# Fitting a minibinder to a helical patch on a response regulator

How does a small protein grip a surface that is greasy in one place and charged in the next? This site, on a response regulator from Cytophagales, offers isoleucines, a proline and a tyrosine among threonines, glutamates and arginines. A binder has to cover the hydrocarbon without stranding polar groups away from water.

The target sequence: METIVKKKVLYVDDEYPNRITFQITYRNDVDIILADSADEALEILKEEEGIEIVITDLRMPGKSGLDLIKEAREQFPDVRFCLLTGFEVTSEIKEALDSKILQQYFRKPFERSQILDFVNS

The 84-residue starting binder: SRELEREAERLARELSDNPLMDKAFLNIARYIIENGDNPISAEELREYLKAGGFSDEAIERFIRAYERFLRIYRRYRRRHRRHQ

Co-folded model of the target and the binder:
């Protein structure tokens, strides 16, 4: 039996370099599923059992990471959502935090420990 | 360090005909520079790159650059290993 049960994390980012970097960075810490869009992420959430956490980039073609979170929250209320942004926190992000549809955000660049602290909280 | 960053950038230019691999290389190198322990092996990295849909040639060029980076990185660490 493994020493711990790894949490299953869905990481959503439309850029391959970011996806592979996340995968490599956390390969020994969490069970990782990758999605290249908000729509793919929604499909994966419906198909895969046991996803506990979604970490998504904010800016993606089509639906944004925040659009994804708002849509997914209705069907997956027990999933914790984290948003990654390259910009200053907007009023929209603050509102999502206040209403608890979003649990965390991090500005890029972020430290490995910030993600792990969120995952293990 | 800026020395390691410059070396990573030099090696990434060998991958510049594939901008996704260029950027992926720089991201991975920066992670190693910043975190410093137990970098992913070239063999394991190759397997992750295969999932990315790149040609075998592109993957092997990436891995060759990565192996060179690891040698430079390890040499740098030996030179700068002090009571840090």
């Amino acid at each position: 039996m493994e020493t711990i049960v790894k949490k299953k994390v869905l990481y959503v980012d439309d850029e391959y370099p970011n996806r592979i970097t996340f995968q490599i960075t956390y390969r020994n810490d969490v069970d990782i599923i990758l999605a290249d869009s908000a729509d793919e992420a929604l499909e994966i959430l419906k198909e895969e059992e046991g996803i506990e956490i979604v970490i998504t980039d904010l800016r993606m073609p089509g639906k944004s990471g925040l659009d994804l979170i708002k849509e997914a929250r209705e069907q997956f209320p027990d999933v914790r959502f984290c948003l990654l942004t390259g910009f200053e926190v907007t009023s929209e992000i603050k509102e999502a935090l206040d209403s608890k549809i979003l649990q965390q955000y991090f500005r890029k660049p972020f430290e490995r420990s910030q993600i792990l602290d969120f995952v293990n909280s | 360090s800026r020395e390691l960053e410059r070396e990573a950038e030099r090696l990434a230019r060998e991958l510049s005909d594939n901008p996704l691999m260029d950027k992926a290389f720089l991201n991975i190198a920066r992670y190693i520079i910043e975190n410093g322990d137990n970098p992913i092996s070239a063999e394991e990295l190759r397997e992750y790159l295969k999932a990315g849909g790149f040609s075998d040639e592109a993957i092997e060029r990436f891995i060759r650059a990565y192996e060179r980076f690891l040698r430079i990185y390890r040499r740098y660490r030996r030179r700068h290993r002090r009571h840090q």

All structures and changes in binding here come from computer prediction, and none is measured at the bench. Each mutant is made from the template, the best design so far, and every replacement is in the binder.

## 1. Lys23Leu/Ala24Leu/Tyr31Phe/Leu45Ala

In binder helix 2, Lys23 forms a salt bridge with target Glu15, Lys23 and Ala24 touch target Pro17, and Tyr31 meets target Thr25 and Arg112. Leu45, in helix 3, grazes target Ile24. What happens if helix 2 becomes greasier and Leu45 shrinks?

The mutant is expected to be a far weaker binder, and no reliable pose emerges. Lost charge pairing or crowding at target Pro17 could contribute, but the four replacements cannot be separated.

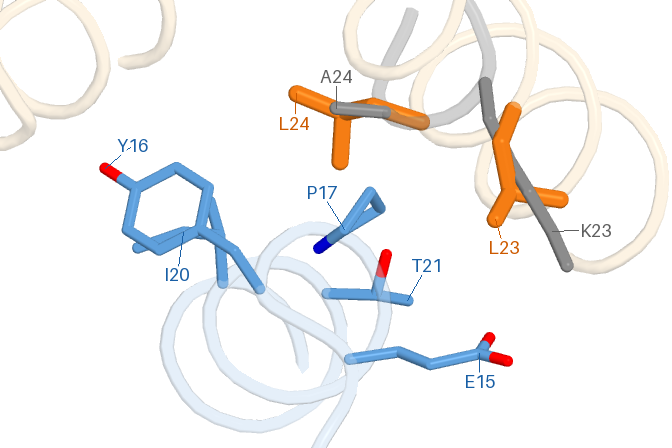
Ala24Leu and Lys23Leu near target Glu15 and Pro17, with old side chains gray, new ones orange and target residues blue. Each close-up shows one of several predicted models, with close polar atoms joined by dashes; the text counts only contacts that most of the models share.

## 2. Asn35Tyr

Binder Asn35 sits in a loop, just within reach of target Arg112. What does a tyrosine do here?

Predicted binding is about the same, so the template stays. Tyr35 rests against target Glu111 and hydrogen-bonds to it, while binder Lys23 loses its salt bridge. The gain and the loss may cancel.

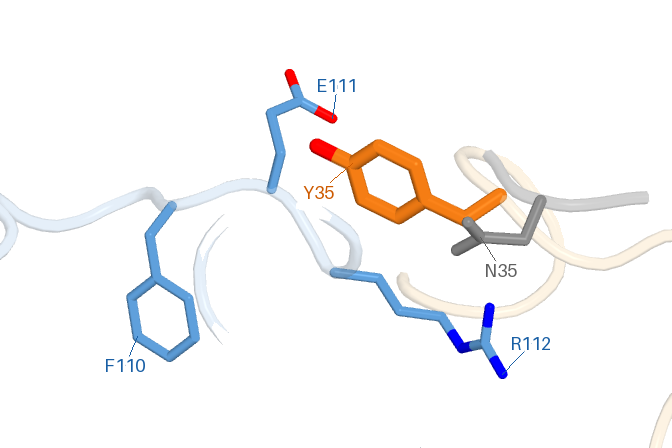
Asn35Tyr beside target Glu111 and Arg112.

## 3. Phe54Arg

Another binder loop residue, Phe54, lies against target Tyr16. Does it matter if its ring gives way to a charged chain?

The replacement is computed to be neutral and is not kept. Arg54 also lies against Tyr16, plausibly because its methylenes and flat guanidinium group can cover an aromatic face.

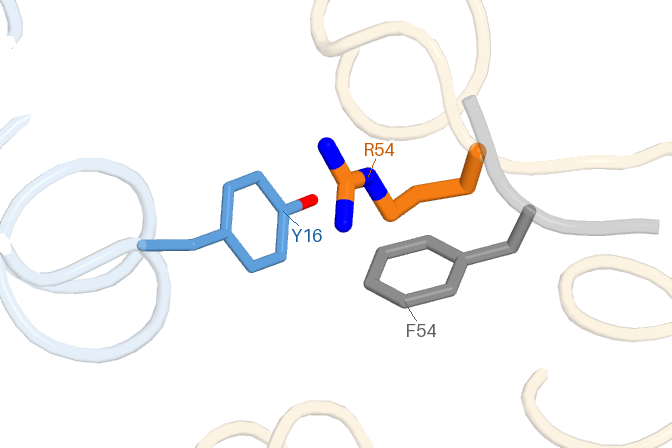
Phe54Arg beside target Tyr16.

## 4. Ile28Tyr/Asn35Asp/Tyr48Asp/Leu49Phe

Binder Ile28 touches target Ile24, Asn35 brushes target Arg112, Tyr48 spans target Gln23, Ile24 and Arg27, and Leu49 meets target Ile20. How do two rings and two carboxylates fare in their places?

Together they are computed to be strongly unfavorable, leaving the binder's placement uncertain. One suspect is Asp48, which puts a short, charged group where a broad ring covers hydrocarbon in the template.

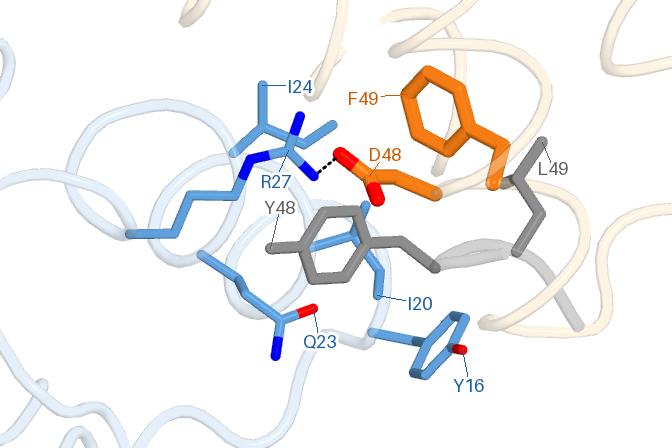
Tyr48Asp and Leu49Phe with target Ile20, Gln23, Ile24 and Arg27.

## 5. Asn27Tyr/Ile28Lys/Asn38Tyr/Glu44Thr

Binder Asn27 and Ile28 contact target Thr21 and Ile24, respectively. Target Arg27 is grazed by binder Asn38 and salt-bridged to binder Glu44. What follows when all four change?

A much weaker binder is expected, with no dependable pose. Placing lysine against an isoleucine and removing a salt bridge are both plausible costs, though neither is tested alone.

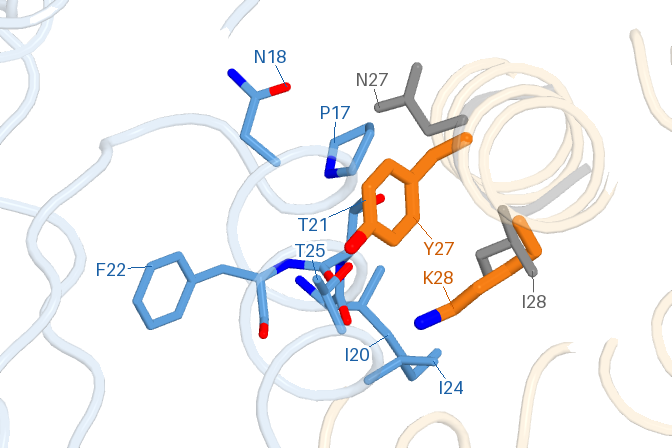
Asn27Tyr and Ile28Lys, overlaid on the template's pose, near target Thr21 and Ile24.

## 6. Leu20Thr/Asn35Tyr/Gly36Pro/Phe54Arg

Leu20, in binder helix 2, touches target Pro17, while the loop residue Gly36 has no lasting target contact. What if they change along with Asn35, near target Arg112, and Phe54, on target Tyr16?

The combination is computed to be favorable and becomes the template. Thr20 touches both target Tyr16 and Pro17, Tyr35 lies on target Arg112 and hydrogen-bonds to its backbone, and Arg54 stays on Tyr16. Binder Asn27 gains a hydrogen bond to target Thr21, and binder Tyr31 trades target Arg112 for Ile24. Pro36 makes no steady contact but might stiffen its loop. This mutant alone cannot apportion the credit.

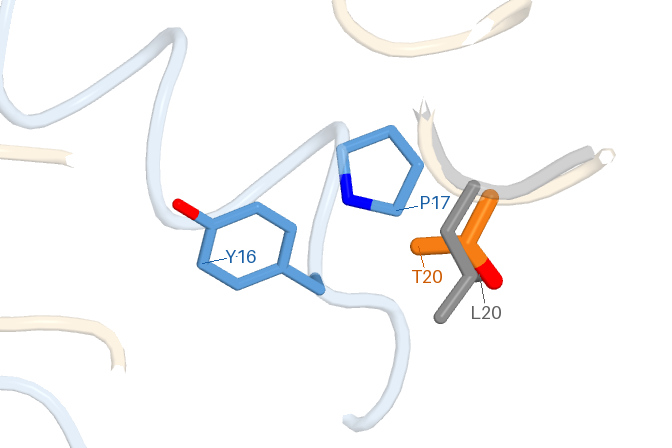
Leu20Thr beside target Tyr16 and Pro17.

## 7. Arg54Gln

Binder Arg54 now covers target Tyr16. Does its charge matter?

Glutamine leaves predicted binding essentially unchanged, and the template keeps arginine. Gln54 makes the same contact, suggesting that covering the ring counts for more than positive charge.

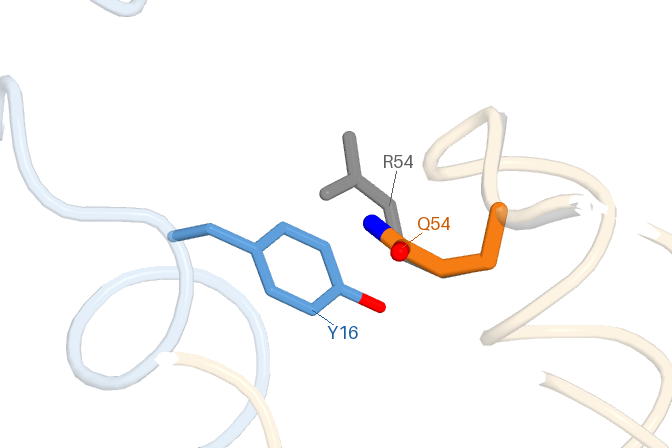
Arg54Gln next to target Tyr16.

## 8. Thr20Tyr/Tyr35Trp/Glu44Lys/Leu49Met

Binder Thr20 touches target Tyr16 and Pro17, Tyr35 holds target Arg112, Glu44 pairs with target Arg27, and Leu49 now only skims Tyr16. What comes of larger rings, a reversed charge and a methionine?

This mutant is expected to be a far weaker binder. Tyr20 keeps only Pro17, Trp35 touches Arg112 without the hydrogen bond, Lys44 has no steady partner, and Met49 still skims Tyr16. Binder Arg54 also ends up near target Arg19, so poorer electrostatics probably contribute.

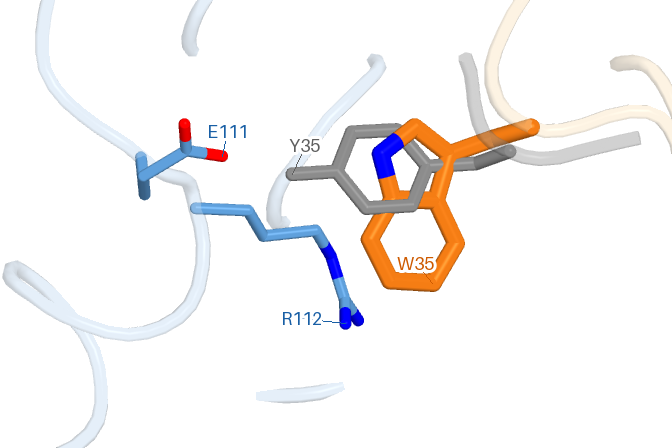
Tyr35Trp with target Glu111 and Arg112.

## 9. Lys23Trp/Tyr35Leu/Leu49Phe/Arg54Glu

Binder Lys23 rests on target Pro17 and Tyr35 on target Arg112, while Arg54 and, faintly, Leu49 touch target Tyr16. How does the site respond to three hydrophobic replacements and an acid?

The set is computed to be highly unfavorable, and its pose is too uncertain to interpret. A bulky tryptophan beside Pro17 is one possible cause.

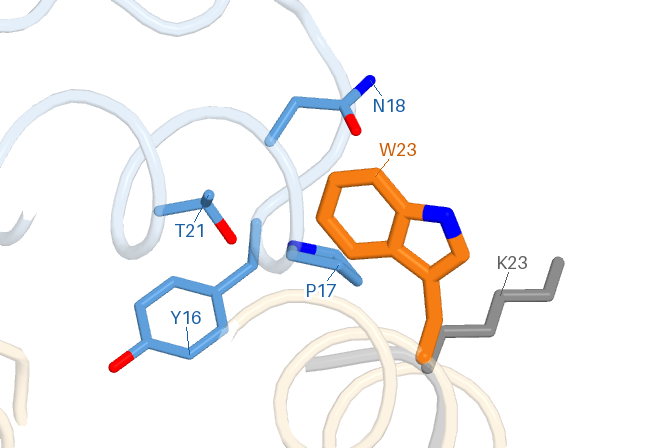
Lys23Trp, overlaid on the template's pose, near target Pro17 and Asn18.

## 10. Ile40Tyr

From a binder loop, Ile40 nestles against target Ile24 and Arg27. What does tyrosine do to that fit?

This single replacement is computed to be very unfavorable. With no trustworthy pose, contacts cannot explain the result, but a compact, branched side chain may suit this spot better than a long phenol.

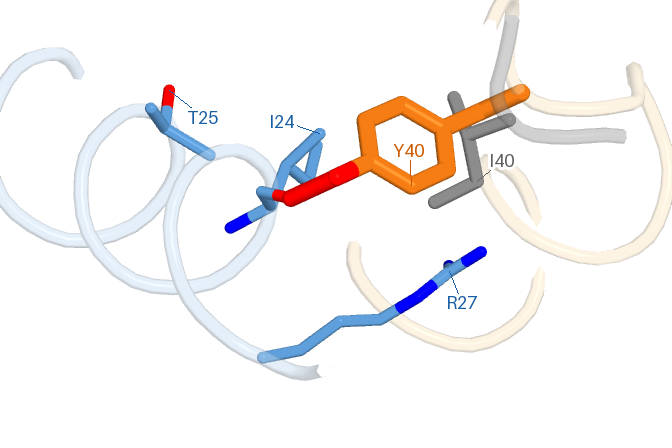
Ile40Tyr with target Ile24, Thr25 and Arg27.

## 11. Ala24Gly/Asn27Asp/Tyr31Phe/Leu49Tyr

Binder Ala24 touches target Pro17, Asn27 hydrogen-bonds to target Thr21, Tyr31 covers target Ile24 and Thr25, and Leu49 brushes target Tyr16. What do three small alterations and a new ring add up to?

They yield what is expected to be a much weaker binder, without a convincing pose. Glycine may loosen helix 2, and aspartate may be costly to bury, but the cause is unresolved.

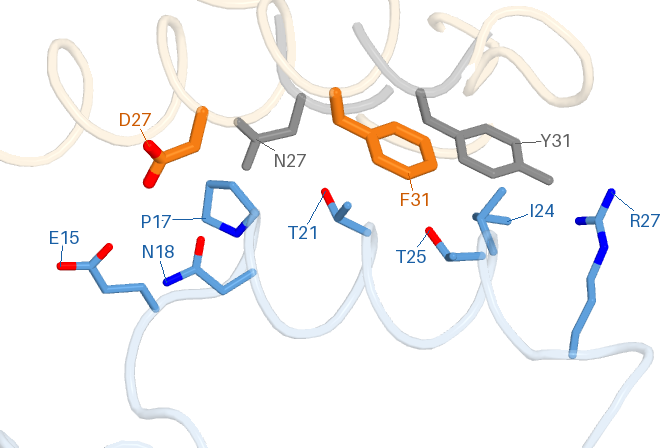
Tyr31Phe and Asn27Asp near target Thr21, Ile24 and Thr25.

## 12. Lys23Tyr

In this template, binder Lys23 leans on target Pro17. Aromatic rings often pair well with proline, so how does tyrosine fare?

It is computed to be strongly unfavorable. Tyr23 leaves Pro17 and merely grazes target Asn18. Binder Thr20 loses target Tyr16, binder Asn27 loses its hydrogen bond, and binder Tyr31 slips from target Ile24 to Arg112. One replacement appears to unsettle contacts all along helix 2.

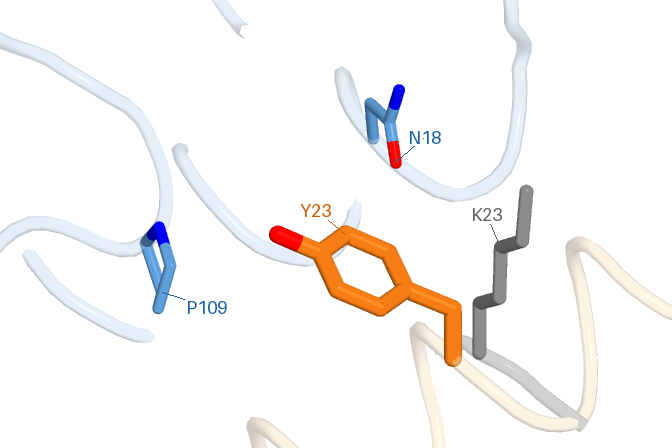
Lys23Tyr near target Asn18 and Pro109, with the template overlaid on the mutant's pose.

## 13. Lys23Leu/Ala24Leu/Tyr31Phe/Glu44Ala

Binder Lys23 and Ala24 share target Pro17, Tyr31 lies over target Ile24 and Thr25, and Glu44 pairs with target Arg27. What if all four receive nonpolar replacements?

A far weaker binder is expected, and it cannot be placed reliably. Three replacements are shared with the first mutant, which casts suspicion on that trio without singling out a member.

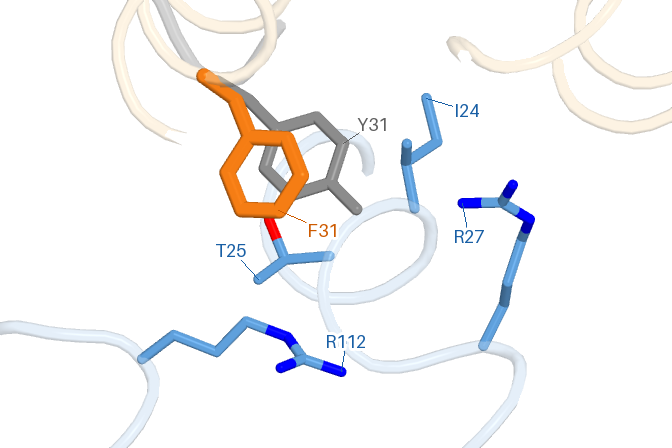
Tyr31Phe, overlaid on the template's pose, near target Ile24 and Thr25.

## 14. Tyr35Leu

Binder Tyr35 lies along target Arg112 and hydrogen-bonds to its backbone. What happens with a side chain that cannot make that bond?

Computed binding hardly moves, and tyrosine stays. Leu35 still touches Arg112, while binder Asn27 loses its hydrogen bond to target Thr21. Neither bond seems essential.

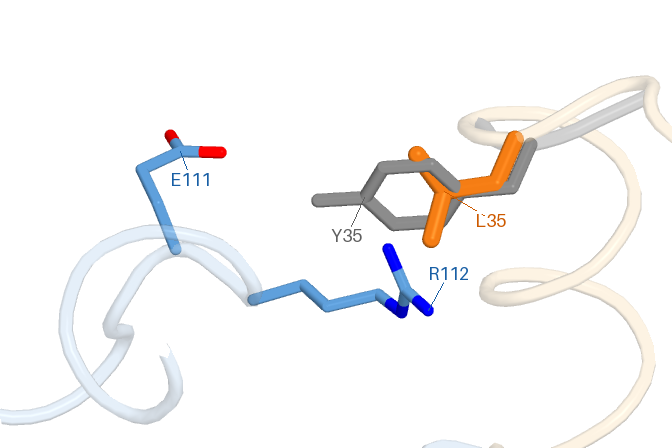
Tyr35Leu beside target Glu111 and Arg112.

## 15. Thr20Lys/Tyr31Leu/Ile40Tyr/Arg54Leu

Binder Thr20 and Arg54 share target Tyr16, with Thr20 also on target Pro17. Binder Tyr31 and Ile40 share target Ile24 and reach target Thr25 and Arg27, respectively. What does remodelling both pairs do?

The result is computed to be very unfavorable. Lys20 and Leu54 touch only Tyr16, and Leu31 scarcely reaches the target. Tyr40 keeps both contacts and hydrogen-bonds to the backbone of target Ile24, but binder Tyr35 loses its hydrogen bond and binder Leu45 loses Ile24. One new bond apparently cannot repay looser packing elsewhere.

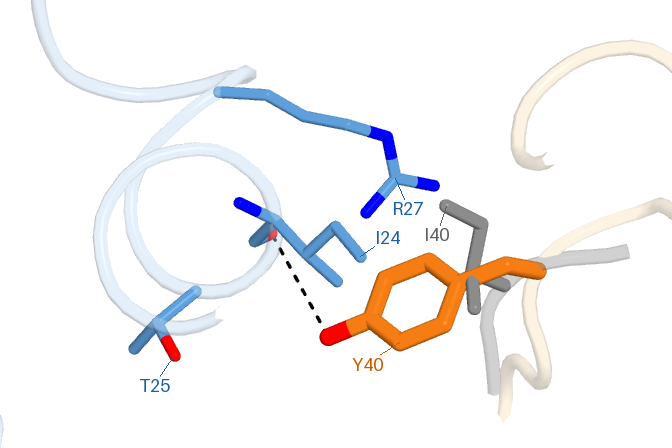
Ile40Tyr beside target Ile24, Thr25 and Arg27.

## 16. Asn27Leu

Binder Asn27 sits against target Thr21 and hydrogen-bonds to it. What comes of trading its amide for hydrocarbon of similar size?

This mutant is expected to be a stronger binder and becomes the template. Leu27 touches both target Pro17 and Thr21, and binder Ile28 gains target Ile20. Burying nonpolar surface probably pays more than a hydrogen bond that water could also supply.

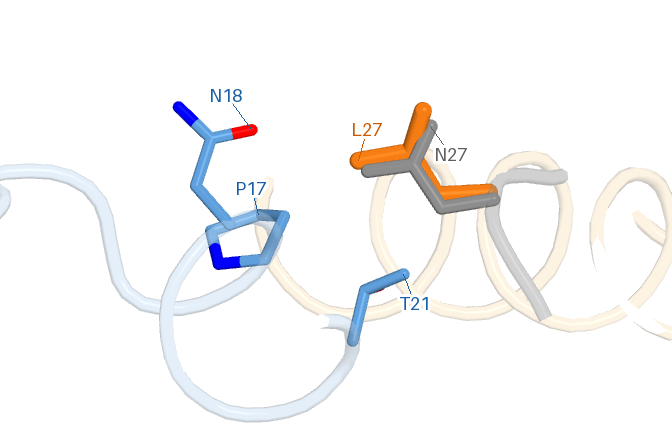
Asn27Leu with target Pro17, Asn18 and Thr21.

## 17. Leu49Met

In the new template, binder Leu49 rests on target Tyr16. Does a more flexible chain make a difference?

The replacement is computed to be roughly neutral, so leucine remains. Met49 lightly brushes target Tyr16 and Ile20, perhaps exchanging one firm contact for two faint ones.

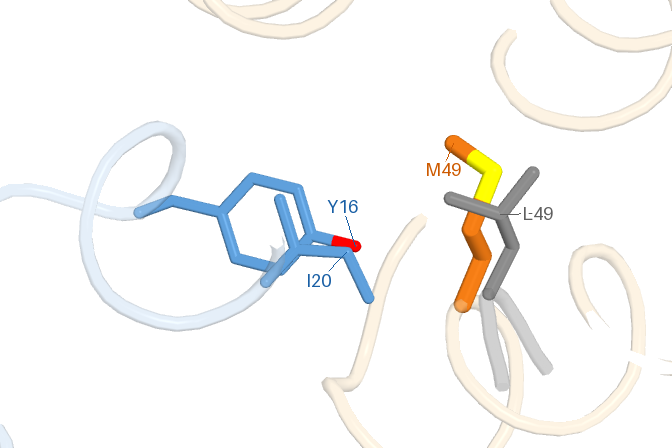
Leu49Met near target Tyr16 and Ile20.

## 18. Thr20Leu

Binder Thr20, which touches target Tyr16 and Pro17, entered with three other replacements. What happens when it alone reverts?

A weaker binder is expected, and threonine is retained. Leu20 touches only Pro17, and binder Ile28 loses target Ile20. The smaller threonine may let helix 2 settle more closely.

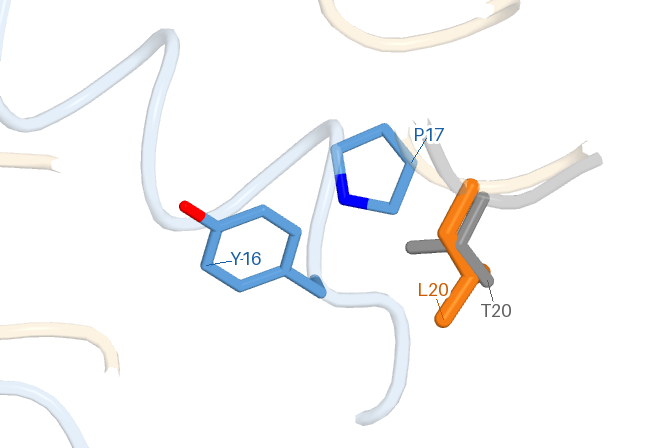
Thr20Leu next to target Tyr16 and Pro17.

## 19. Leu27Gln/Tyr35Asn/Ile40Glu/Gly52Trp

Binder Leu27 covers target Pro17 and Thr21, Tyr35 hydrogen-bonds to target Glu111 and Arg112, Ile40 meets target Ile24 and Arg27, and Gly52 grazes target Tyr16 from helix 3. How do three polar replacements and a tryptophan fare?

They are computed to be highly unfavorable, with no credible pose. Losing nonpolar packing at binder positions 27 and 40 is a reasonable guess, although Trp52 could also crowd the site.

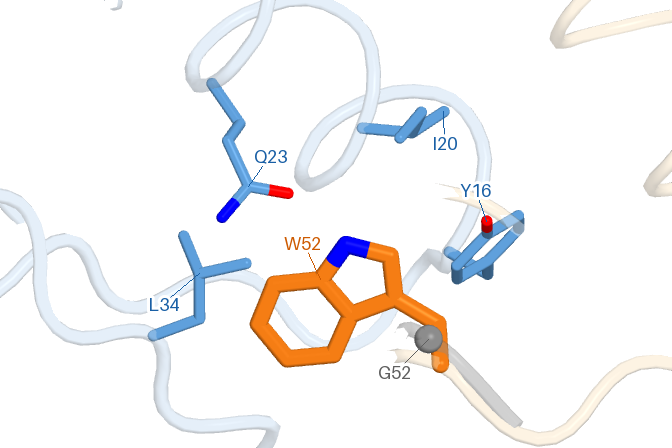
Gly52Trp, overlaid on the template's pose, near target Tyr16, Ile20 and Gln23.

## What this target wants

The best design is mutant 16, carrying Leu20Thr/Asn27Leu/Asn35Tyr/Gly36Pro/Phe54Arg. Its interface is confidently modelled, and it is expected to be a far stronger binder than the starting design.

Its sequence: SRELEREAERLARELSDNPTMDKAFLLIARYIIEYPDNPISAEELREYLKAGGRSDEAIERFIRAYERFLRIYRRYRRRHRRHQ

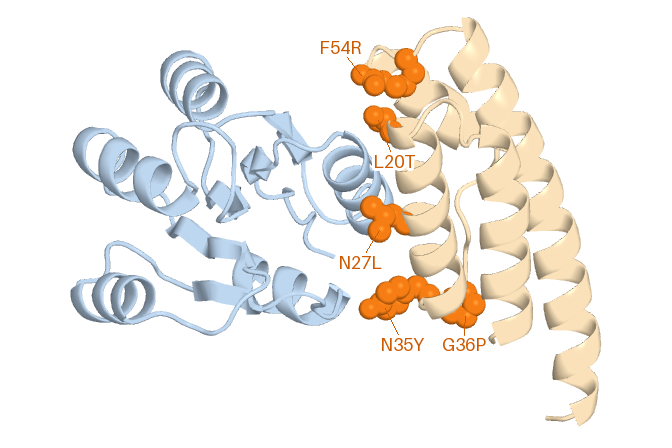
The whole final complex, with the target pale blue, the binder pale orange and side chains that differ from the start as orange spheres.

The predictions favor a close fit along binder helix 2. Single replacements support threonine over leucine at position 20, against target Tyr16 and Pro17, and leucine over asparagine at 27, across target Pro17 and Thr21. They also support lysine over tyrosine at 23, where the final design touches Pro17 and pairs with target Glu15.

Around target Ile24 and Arg27, the predictions favor isoleucine over tyrosine at binder position 40. Binder Ile28, Tyr31, Leu45 and Tyr48 add aliphatic and aromatic cover, and Glu44 supplies the countercharge. These, like the small binder Ala24 on target Pro17, change only in groups, so their individual needs are less certain.

Other binder positions look more tolerant: tyrosine or leucine serves at 35, leucine or methionine at 49, and phenylalanine, arginine or glutamine at 54. The predictions argue against large rings at 23 and 40 and, more tentatively, against putting charge on the nonpolar patch or depriving target Arg27 of its acidic partner.